The target is Cyclin-U4-1 from Arabidopsis thaliana: MAELENPSVMSKLIAFLSSLLERVAESNDLTRRVATQSQRVSVFHGLSRPTITIQSYLERIFKYANCSPSCFVVAYVYLDRFTHRQPSLPINSFNVHRLLITSVMVAAKFLDDLYYNNAYYAKVGGISTKEMNFLELDFLFGLGFELNVTPNTFNAYFSYLQKEMTLLQPLSLVVVPSSRSLITFNDDEASHQKQQQQQLAV

The starting design is a minibinder of 66 residues: SLLYELAVAYAARDKERVVDLMVESSGRPREEMEEKYAIYEARARARAAAGDEDDKKFRLFFGEDN

Here is the predicted structure of the unmutated complex.
């Protein structure tokens, strides 16, 4: 709650949620090849995988949706509920982007005092307003309209995310990195240069 | 808001009102929305009948190998 007002916490939450969804989507992409009957195609599925990464897309939503930070925890709760209720629609690389923008939009409309119309969220999500309208209906019915998130449920999901964020610190994989960067070293450079680490520069 | 009105109508099992609101939200013909509503209801019935399958999918969704 108060921790979500800390930009560093939100930046880590966005990175972790992106990483989690990437792993889930990759796993379900593999399962899809084997059991196509068990995975429906839905309005959430694009014709092809979007080229924008899940992390960049989620950062875009965070930057432009103008919603309370808690809406991202609630959107995560909604995605979890949705996949539980819709076992034939697991999150995969063809549907995750549309599921993300839809879940955040629904969370904002349900939780925030100030929210926007579907045309606004469609623009944030890079889809048409007509698509946003259908996604909203499919998502709400897919959830059975179970939109309420109790404080206990919210805290459970947030605590899970926080624990995972603190455990994600680098596995001392540094032991593997050798001093190979010594080979080509540039002063204006990159090896001294700090890479852009502001994917979540908020 | 339309989202809230939909939720209330759905909880009241007011099919006619739910379909009216679906038409308003989508801008599409009522017959199309009635077909969509029927699909949603069929999925809800199938899910209620199949309870145990959801637990296995749930674990895959959240676990790296849970």
């Amino acid at each position: 709650m108060a921790e979500l007002e800390n930009p560093s916490v939100m930046s880590k939450l966005i990175a972790f949620l992106s990483s989690l969804l990437e792993r889930v989507a990759e796993s379900n992409d593999l399962t899809r090849r084997v059991a196509t009957q068990s995975q429906r195609v839905s309005v959430f599925h694009g014709l092809s995988r979007p080229t924008i990464t899940i992390q960049s897309y989620l950062e875009r939503i965070f930057k432009y949706a103008n919603c309370s930070p808690s809406c991202f925890v609630v959107a995560y709760v909604y995605l979890d509920r949705f996949t539980h209720r819709q076992p034939s629609l697991p999150i995969n690389s063809f549907n995750v982007h549309r599921l993300l923008i839809t879940s955040v939009m629904v969370a904002a409309k349900f939780l925030d005092d100030l929210y926007y119309n579907n045309a606004y969220y469609a623009k944030v999500g890079g889809i048409s307003t007509k698509e946003m309208n259908f996604l909203e209906l499919d998502f709400l019915f897919g959830l059975g309209f179970e939109l309420n998130v109790t404080p206990n449920t919210f805290n459970a999901y947030f605590s899970y995310l926080q624990k995972e964020m603190t455990l994600l610190q680098p596995l001392s994989l540094v032991v593997v990195p050798s001093s190979r960067s010594l080979i080509t070293f540039n002063d204006d450079e990159a090896s001294h240069q700090k890479q852009q680490q502001q994917q979540l520069a908020v | 808001s339309l989202l809230y009105e939909l939720a209330v109508a759905y909880a009241a099992r007011d099919k006619e009102r739910v379909v009216d609101l679906m038409v308003e939200s989508s801008g599409r013909p009522r017959e199309e929305m009635e077909e969509k509503y029927a699909i949603y209801e069929a999925r809800a019935r199938a899910r209620a009948a199949a309870g145990d399958e959801d637990d296995k999918k749930f674990r895959l969704f959240f676990g790296e190998d849970n």

All structures here are computed, and every verdict on binding is a prediction drawn from a modeled interface, not a measurement.

## Variant 1: D54I

The binder mutation D54I brings a predicted loss against the starting design, which remains the template, meaning the best design so far. In binder helix 4, D54 only grazes target H84 and P87, whereas isoleucine rests against H84. The binder also shifts, and its F61 leaves target D80, so the cost may lie in that rearrangement.

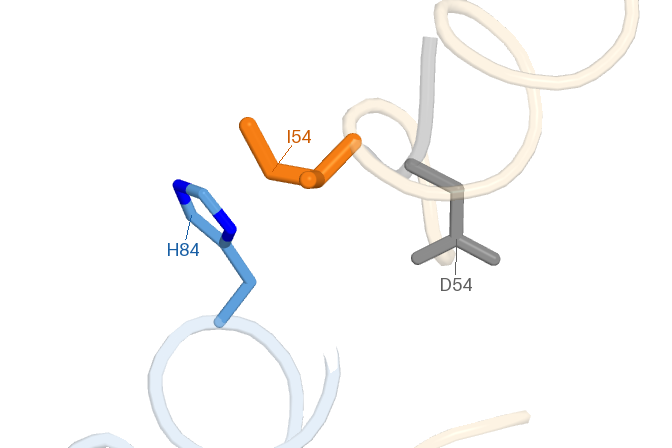
D54I beside target H84, with the old binder overlaid on the new pose, the old side chain gray, the new one orange and the target's residues blue. Only one of the repeated predictions is pictured each time, with dashes for its possible hydrogen bonds; a bond that most other predictions lack is treated as absent in the text.

## Variant 2: S25K and K36I

Together, S25K and K36I cause a large predicted loss. In helix 2, the new lysine forms a salt bridge with target E136 but sits near the positive target K109. In helix 3, isoleucine gives up the old lysine's salt bridge to target D138 and its contact with F134. Either change in charge could hurt, and the pose moves as well.

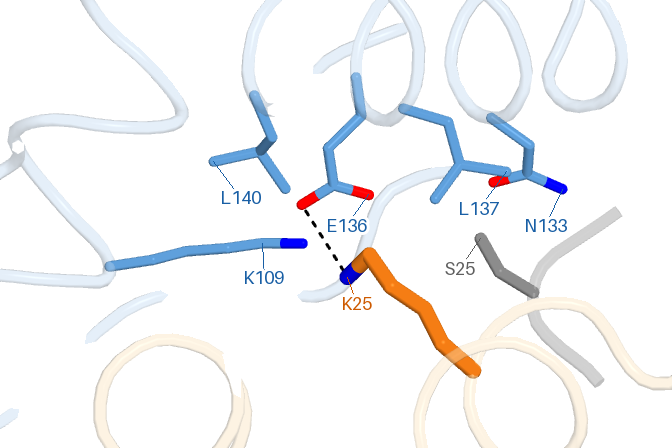
S25K among target K109, N133, E136, L137 and L140.

## Variant 3: S1N, D54S and K57R

Combining S1N, D54S and K57R leaves predicted binding about level. Binder N1 hydrogen-bonds to target Y115 and the K109 backbone, binder S54 meets target P87, and binder R57 gains a salt bridge to target E189. The pose shifts and other contacts lapse, which may offset these additions. The template stays.

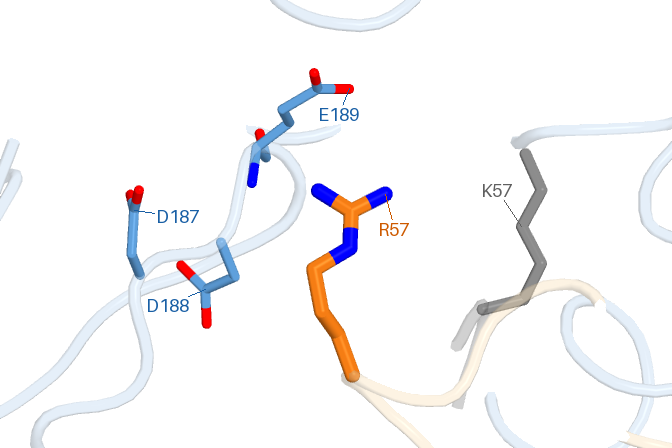
K57R near target D187, D188 and E189, with the old binder overlaid on the new pose.

## Variant 4: D54E

D54E makes no appreciable difference to the prediction. Glutamate keeps the charge and lies against target H84, which its backbone also hydrogen-bonds. Elsewhere, binder V18 and M22 lose touch with target F141 and L137, respectively, perhaps canceling any benefit.

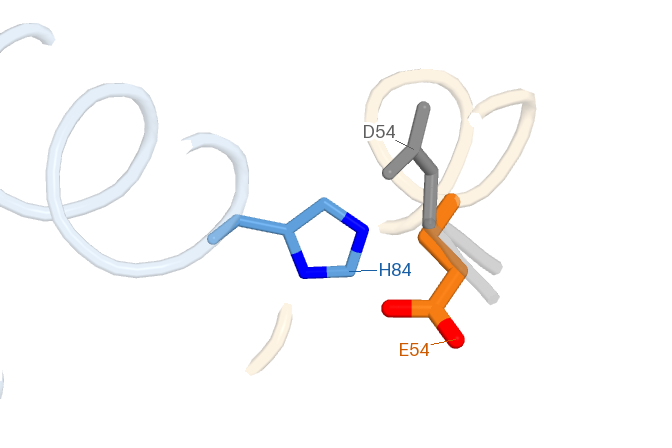
D54E beside target H84, with the old binder overlaid on the new pose.

## Variant 5: F58N

F58N yields a slight predicted gain and enters the template. The phenylalanine in helix 4 hardly reaches target D80, while the asparagine's backbone hydrogen-bonds to target T83. In the following binder loop, R59 gains a salt bridge and L60 a backbone hydrogen bond, both to target D80. Removing a bulky, little-used ring may let this segment settle against a polar surface.

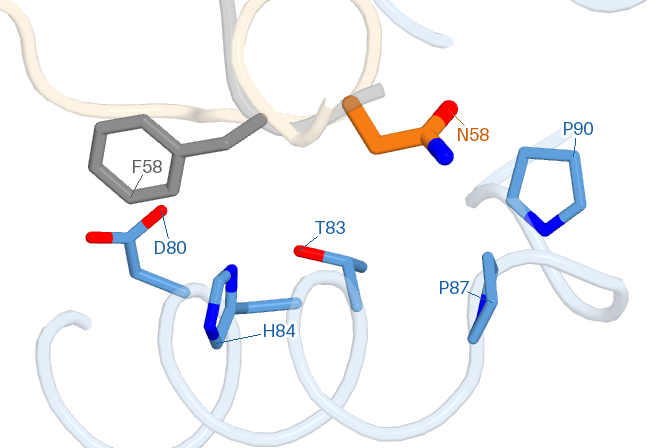
F58N with target D80, T83, H84, P87 and P90.

## Variant 6: Y10Q and Y40L

A large predicted loss follows from Y10Q with Y40L. In helix 1, glutamine still touches target F141 and F145 but no longer G144. In helix 3, leucine stays against target D138 and F141 but has no hydroxyl to supply the tyrosine's hydrogen bonds to D138. Both aromatic surface and polar anchoring shrink, and this pair cannot tell us which matters more.

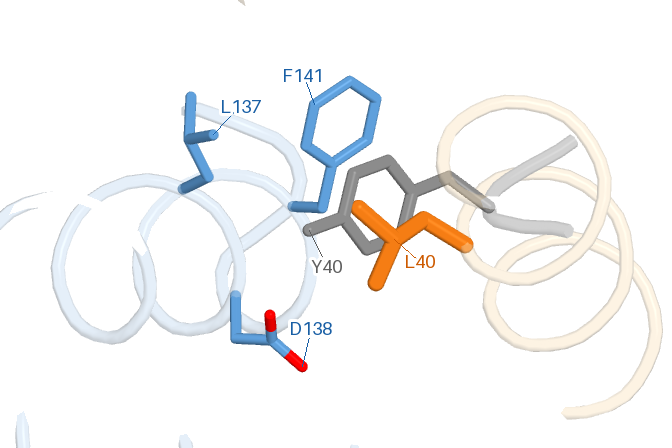
Y40L facing target L137, D138 and F141.

## Variant 7: Y40M and R59K

Y40M with R59K gives a large predicted loss, and the binder cannot be placed reliably. In the template, binder Y40 hydrogen-bonds to target D138, and binder R59 pairs with target D80. Lysine preserves the charge while methionine lacks both ring and hydroxyl, so Y40M is the likelier cause, though there are no trustworthy new contacts to confirm it.

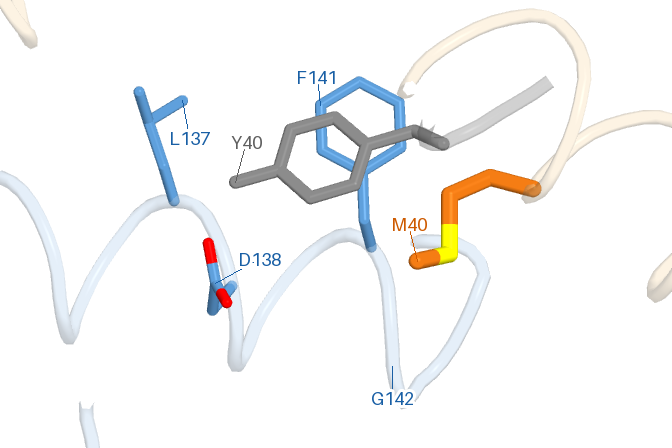
Y40M with target L137, D138, F141 and G142.

## Variant 8: S1Q and L6A

With S1Q and L6A, the prediction is essentially unchanged, and so is the template. Glutamine adds a hydrogen bond to the backbone of target K109. Alanine in helix 1 still contacts target F145 as leucine does, suggesting that this position needs little bulk.

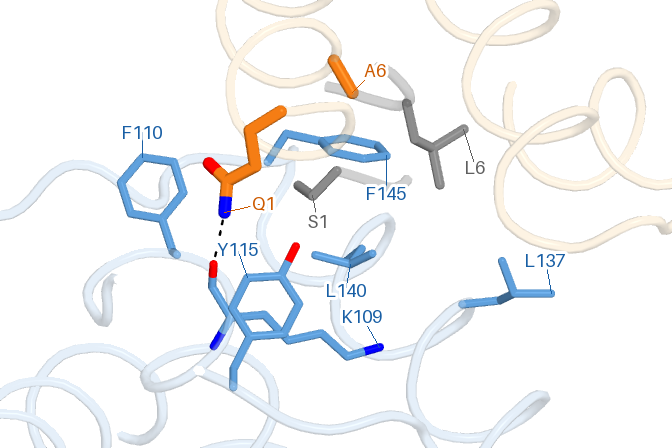
L6A and S1Q with target K109, F110, Y115, L137, L140 and F145.

## Variant 9: S25Y

On its own, S25Y produces a predicted loss. Serine only skims the target, whereas tyrosine lies against target E136 and L137 and hydrogen-bonds to E136. Farther away, however, binder R59 loses its salt bridge to target D80, and binder R47 its hydrogen bond to the target R85 backbone. On this template, fitting the ring may come at the expense of distant contacts.

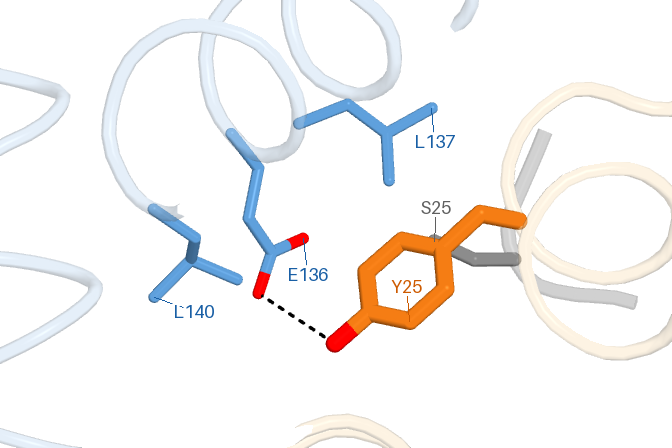
S25Y next to target E136, L137 and L140.

## Variant 10: E53S and D55G

Neither a predicted gain nor a loss emerges from E53S with D55G. Both remove negative charges from helix 4. Serine drops the glutamate's contact with target P87, and glycine uses its backbone to keep a hydrogen bond to target H84. These acidic side chains appear dispensable, but the template is left as it is.

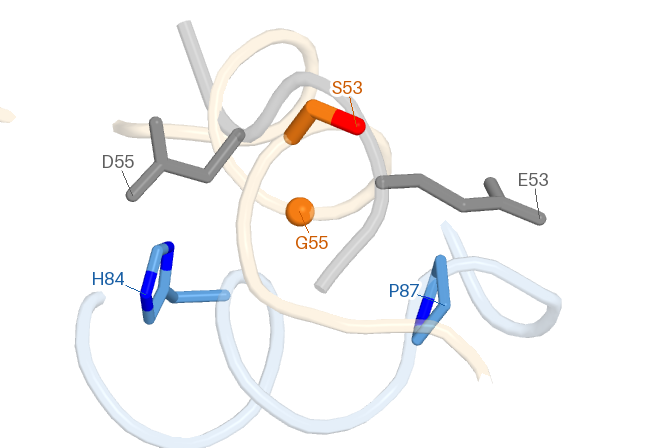
D55G and E53S near target H84 and P87.

## Variant 11: R28F and D55S

R28F and D55S roughly tie with the template in predicted binding. In the loop after helix 2, phenylalanine removes a positive charge near target K130 and retains contact with F134, which looks chemically favorable. Serine, meanwhile, trades target H84 for P87, and the salt bridge from binder R59 to target D80 disappears. Opposing effects may be canceling.

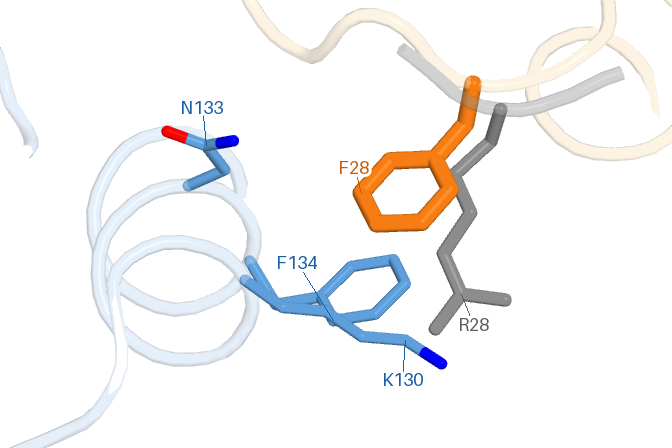
R28F beside target K130, N133 and F134.

## Variant 12: L6A, R28F and D55G

L6A, R28F and D55G deliver a predicted gain, and all three join the template. Binder F28 sheds the arginine's repulsion with target K130 and now spans target N133, F134 and L137. Binder A6 keeps target F145, which binder V18 and M22 also reach, perhaps because alanine leaves room. Glycine largely releases target H84.

Each mutation has appeared in a neutral variant with other partners. The benefit therefore seems to depend on the combination, and none can take the credit alone.

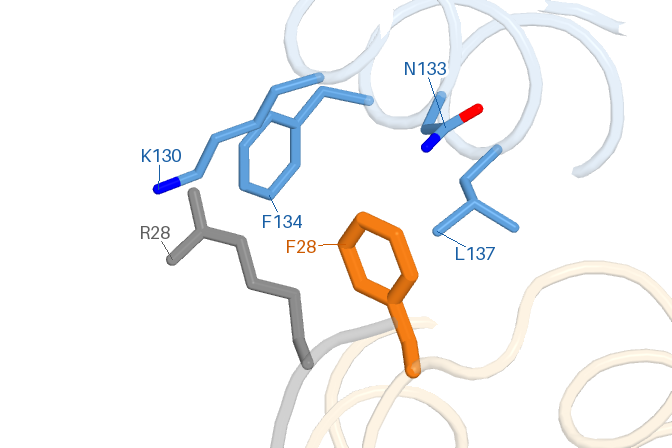
R28F with target K130, N133, F134 and L137.

## Variant 13: M22L and K57R

Pairing M22L with K57R results in a large predicted loss. Methionine in helix 2 touches both target F141 and F145, but leucine keeps only F145, and binder V18 loses both rings. The arginine merely brushes target P87. A branched side chain may fit this aromatic patch less well than flexible methionine, although M22L is not tested alone.

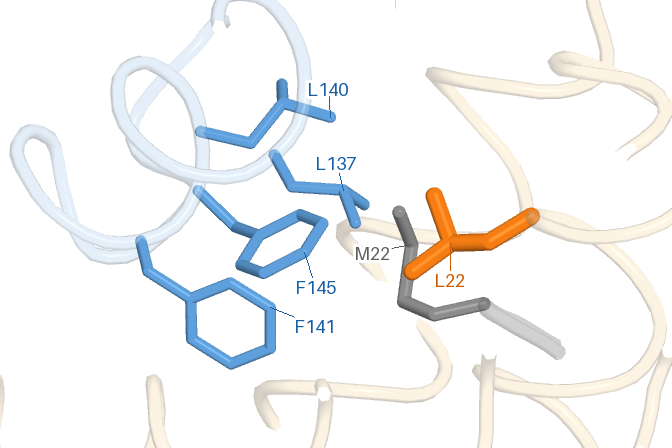
M22L among target L137, L140, F141 and F145.

## Variant 14: G55T and F61Y

For G55T with F61Y, the outcome is a predicted loss. Threonine adds a hydrogen bond to target H84, and tyrosine meets the same target A156, Y157 and Y160 as phenylalanine. Elsewhere, binder K36 and Y40 no longer sit snugly against target D138. The contacts at the mutated positions do not explain the result.

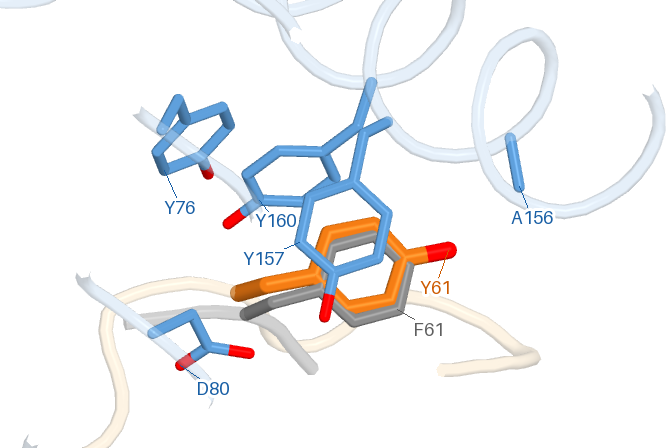
F61Y with target Y76, D80, A156, Y157 and Y160.

## Variant 15: Y40R and G63W

Y40R and G63W lead to a large predicted loss, with no dependable model of the complex. The template's Y40 lies against target Q86, D138, F141 and G142, while its G63 scarcely reaches target Y160. Arginine could in principle pair with target D138, but probably cannot reproduce the ring's fit. Tryptophan may also disturb the binder's last loop.

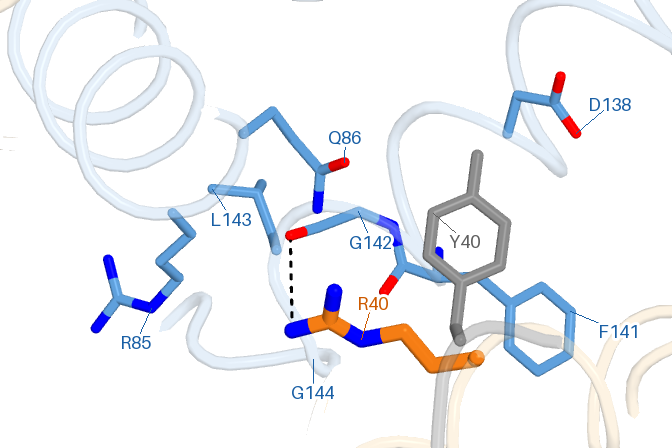
Y40R with target R85, Q86, D138, F141 and G142.

## Variant 16: M33I

Predicted binding holds steady with M33I, which is not adopted here. Isoleucine in helix 3 keeps the methionine's contact with target L137 and adds F141. It suits this hydrophobic surface, yet the added contact alone brings no evident advantage.

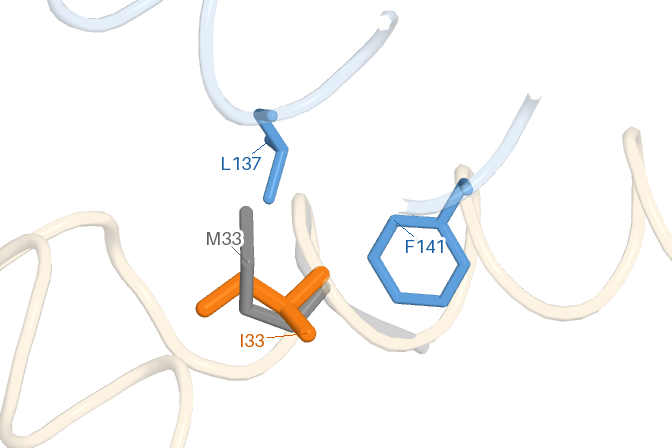
M33I facing target L137 and F141.

## Variant 17: A6I

A6I is about neutral in the prediction, so alanine stays. Either side chain touches target F145, but with isoleucine, binder V18 loses target F141 and F145. Extra bulk here seems to redistribute the packing without improving it.

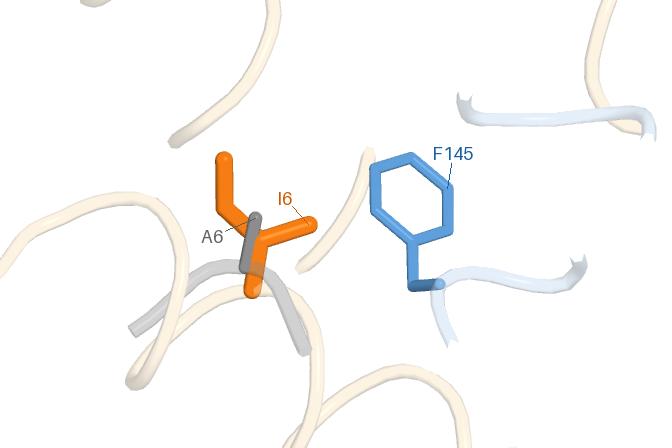
A6I beside target F145.

## Variant 18: S25Y and M33I

S25Y and M33I together bring a predicted gain, and both are kept. Where serine has no lasting contact, tyrosine hydrogen-bonds to target K109 and E136. Isoleucine again bridges target L137 and F141.

Since M33I alone is neutral on this template, the tyrosine appears to help, at least in its company. Unlike in variant 9, binder R59 keeps its salt bridge to target D80, and binder R47 bonds to the target R85 backbone. The surrounding mutations may now accommodate the ring without that distant cost.

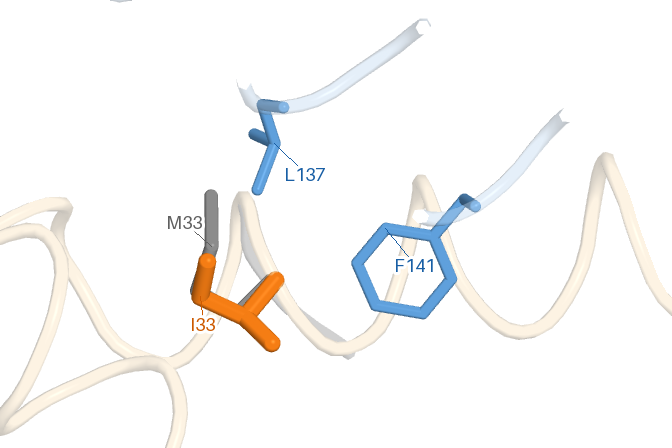
M33I with target L137 and F141.

## The final design

The best design overall carries L6A, S25Y, R28F, M33I, D55G and F58N. It shows a large predicted gain over the start, and its interface is modeled with confidence.

Its sequence is: SLLYEAAVAYAARDKERVVDLMVEYSGFPREEIEEKYAIYEARARARAAAGDEDGKKNRLFFGEDN

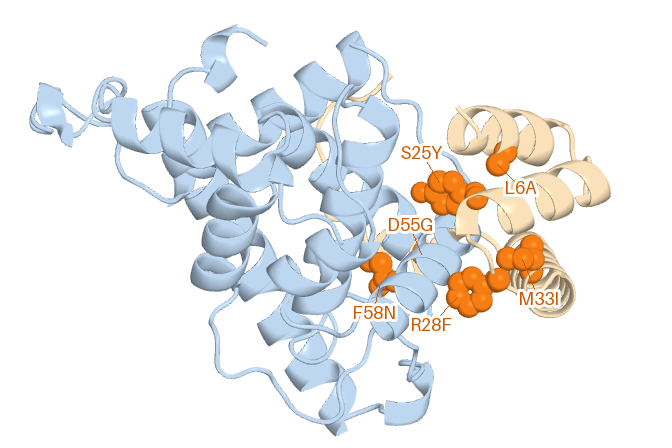
The whole final complex, with the target pale blue, the binder pale orange and the side chains that differ from the start as orange spheres.

## What this target wants

The predictions favor hydrophobic coverage of target F134, L137, F141 and F145. Binder Y10, V18, M22, F28, I33 and Y37 supply most of it, while binder position 6 tolerates small or larger aliphatic side chains. Beside this patch, target D138 takes a salt bridge from binder K36 and a hydrogen bond from binder Y40, whose ring also meets target F141. Every variant replacing binder Y10, M22, K36 or Y40 suffers a large predicted loss, so these are best retained, with the caveat that none is mutated alone.

At the polar margins, the predictions favor asparagine over phenylalanine at binder position 58, with binder R59 and the L60 backbone engaging target D80. Binder F61 covers target A156, Y157 and Y160. Tyrosine at binder position 25 can link target K109 and E136, but is favored only in the later background that includes I33.

The models suggest caution with positive charges near target K109 or K130, and with bulk that adds a local contact while loosening the aromatic patch or the bonds to target D80 and D138. A new contact is best judged by what happens across the whole interface.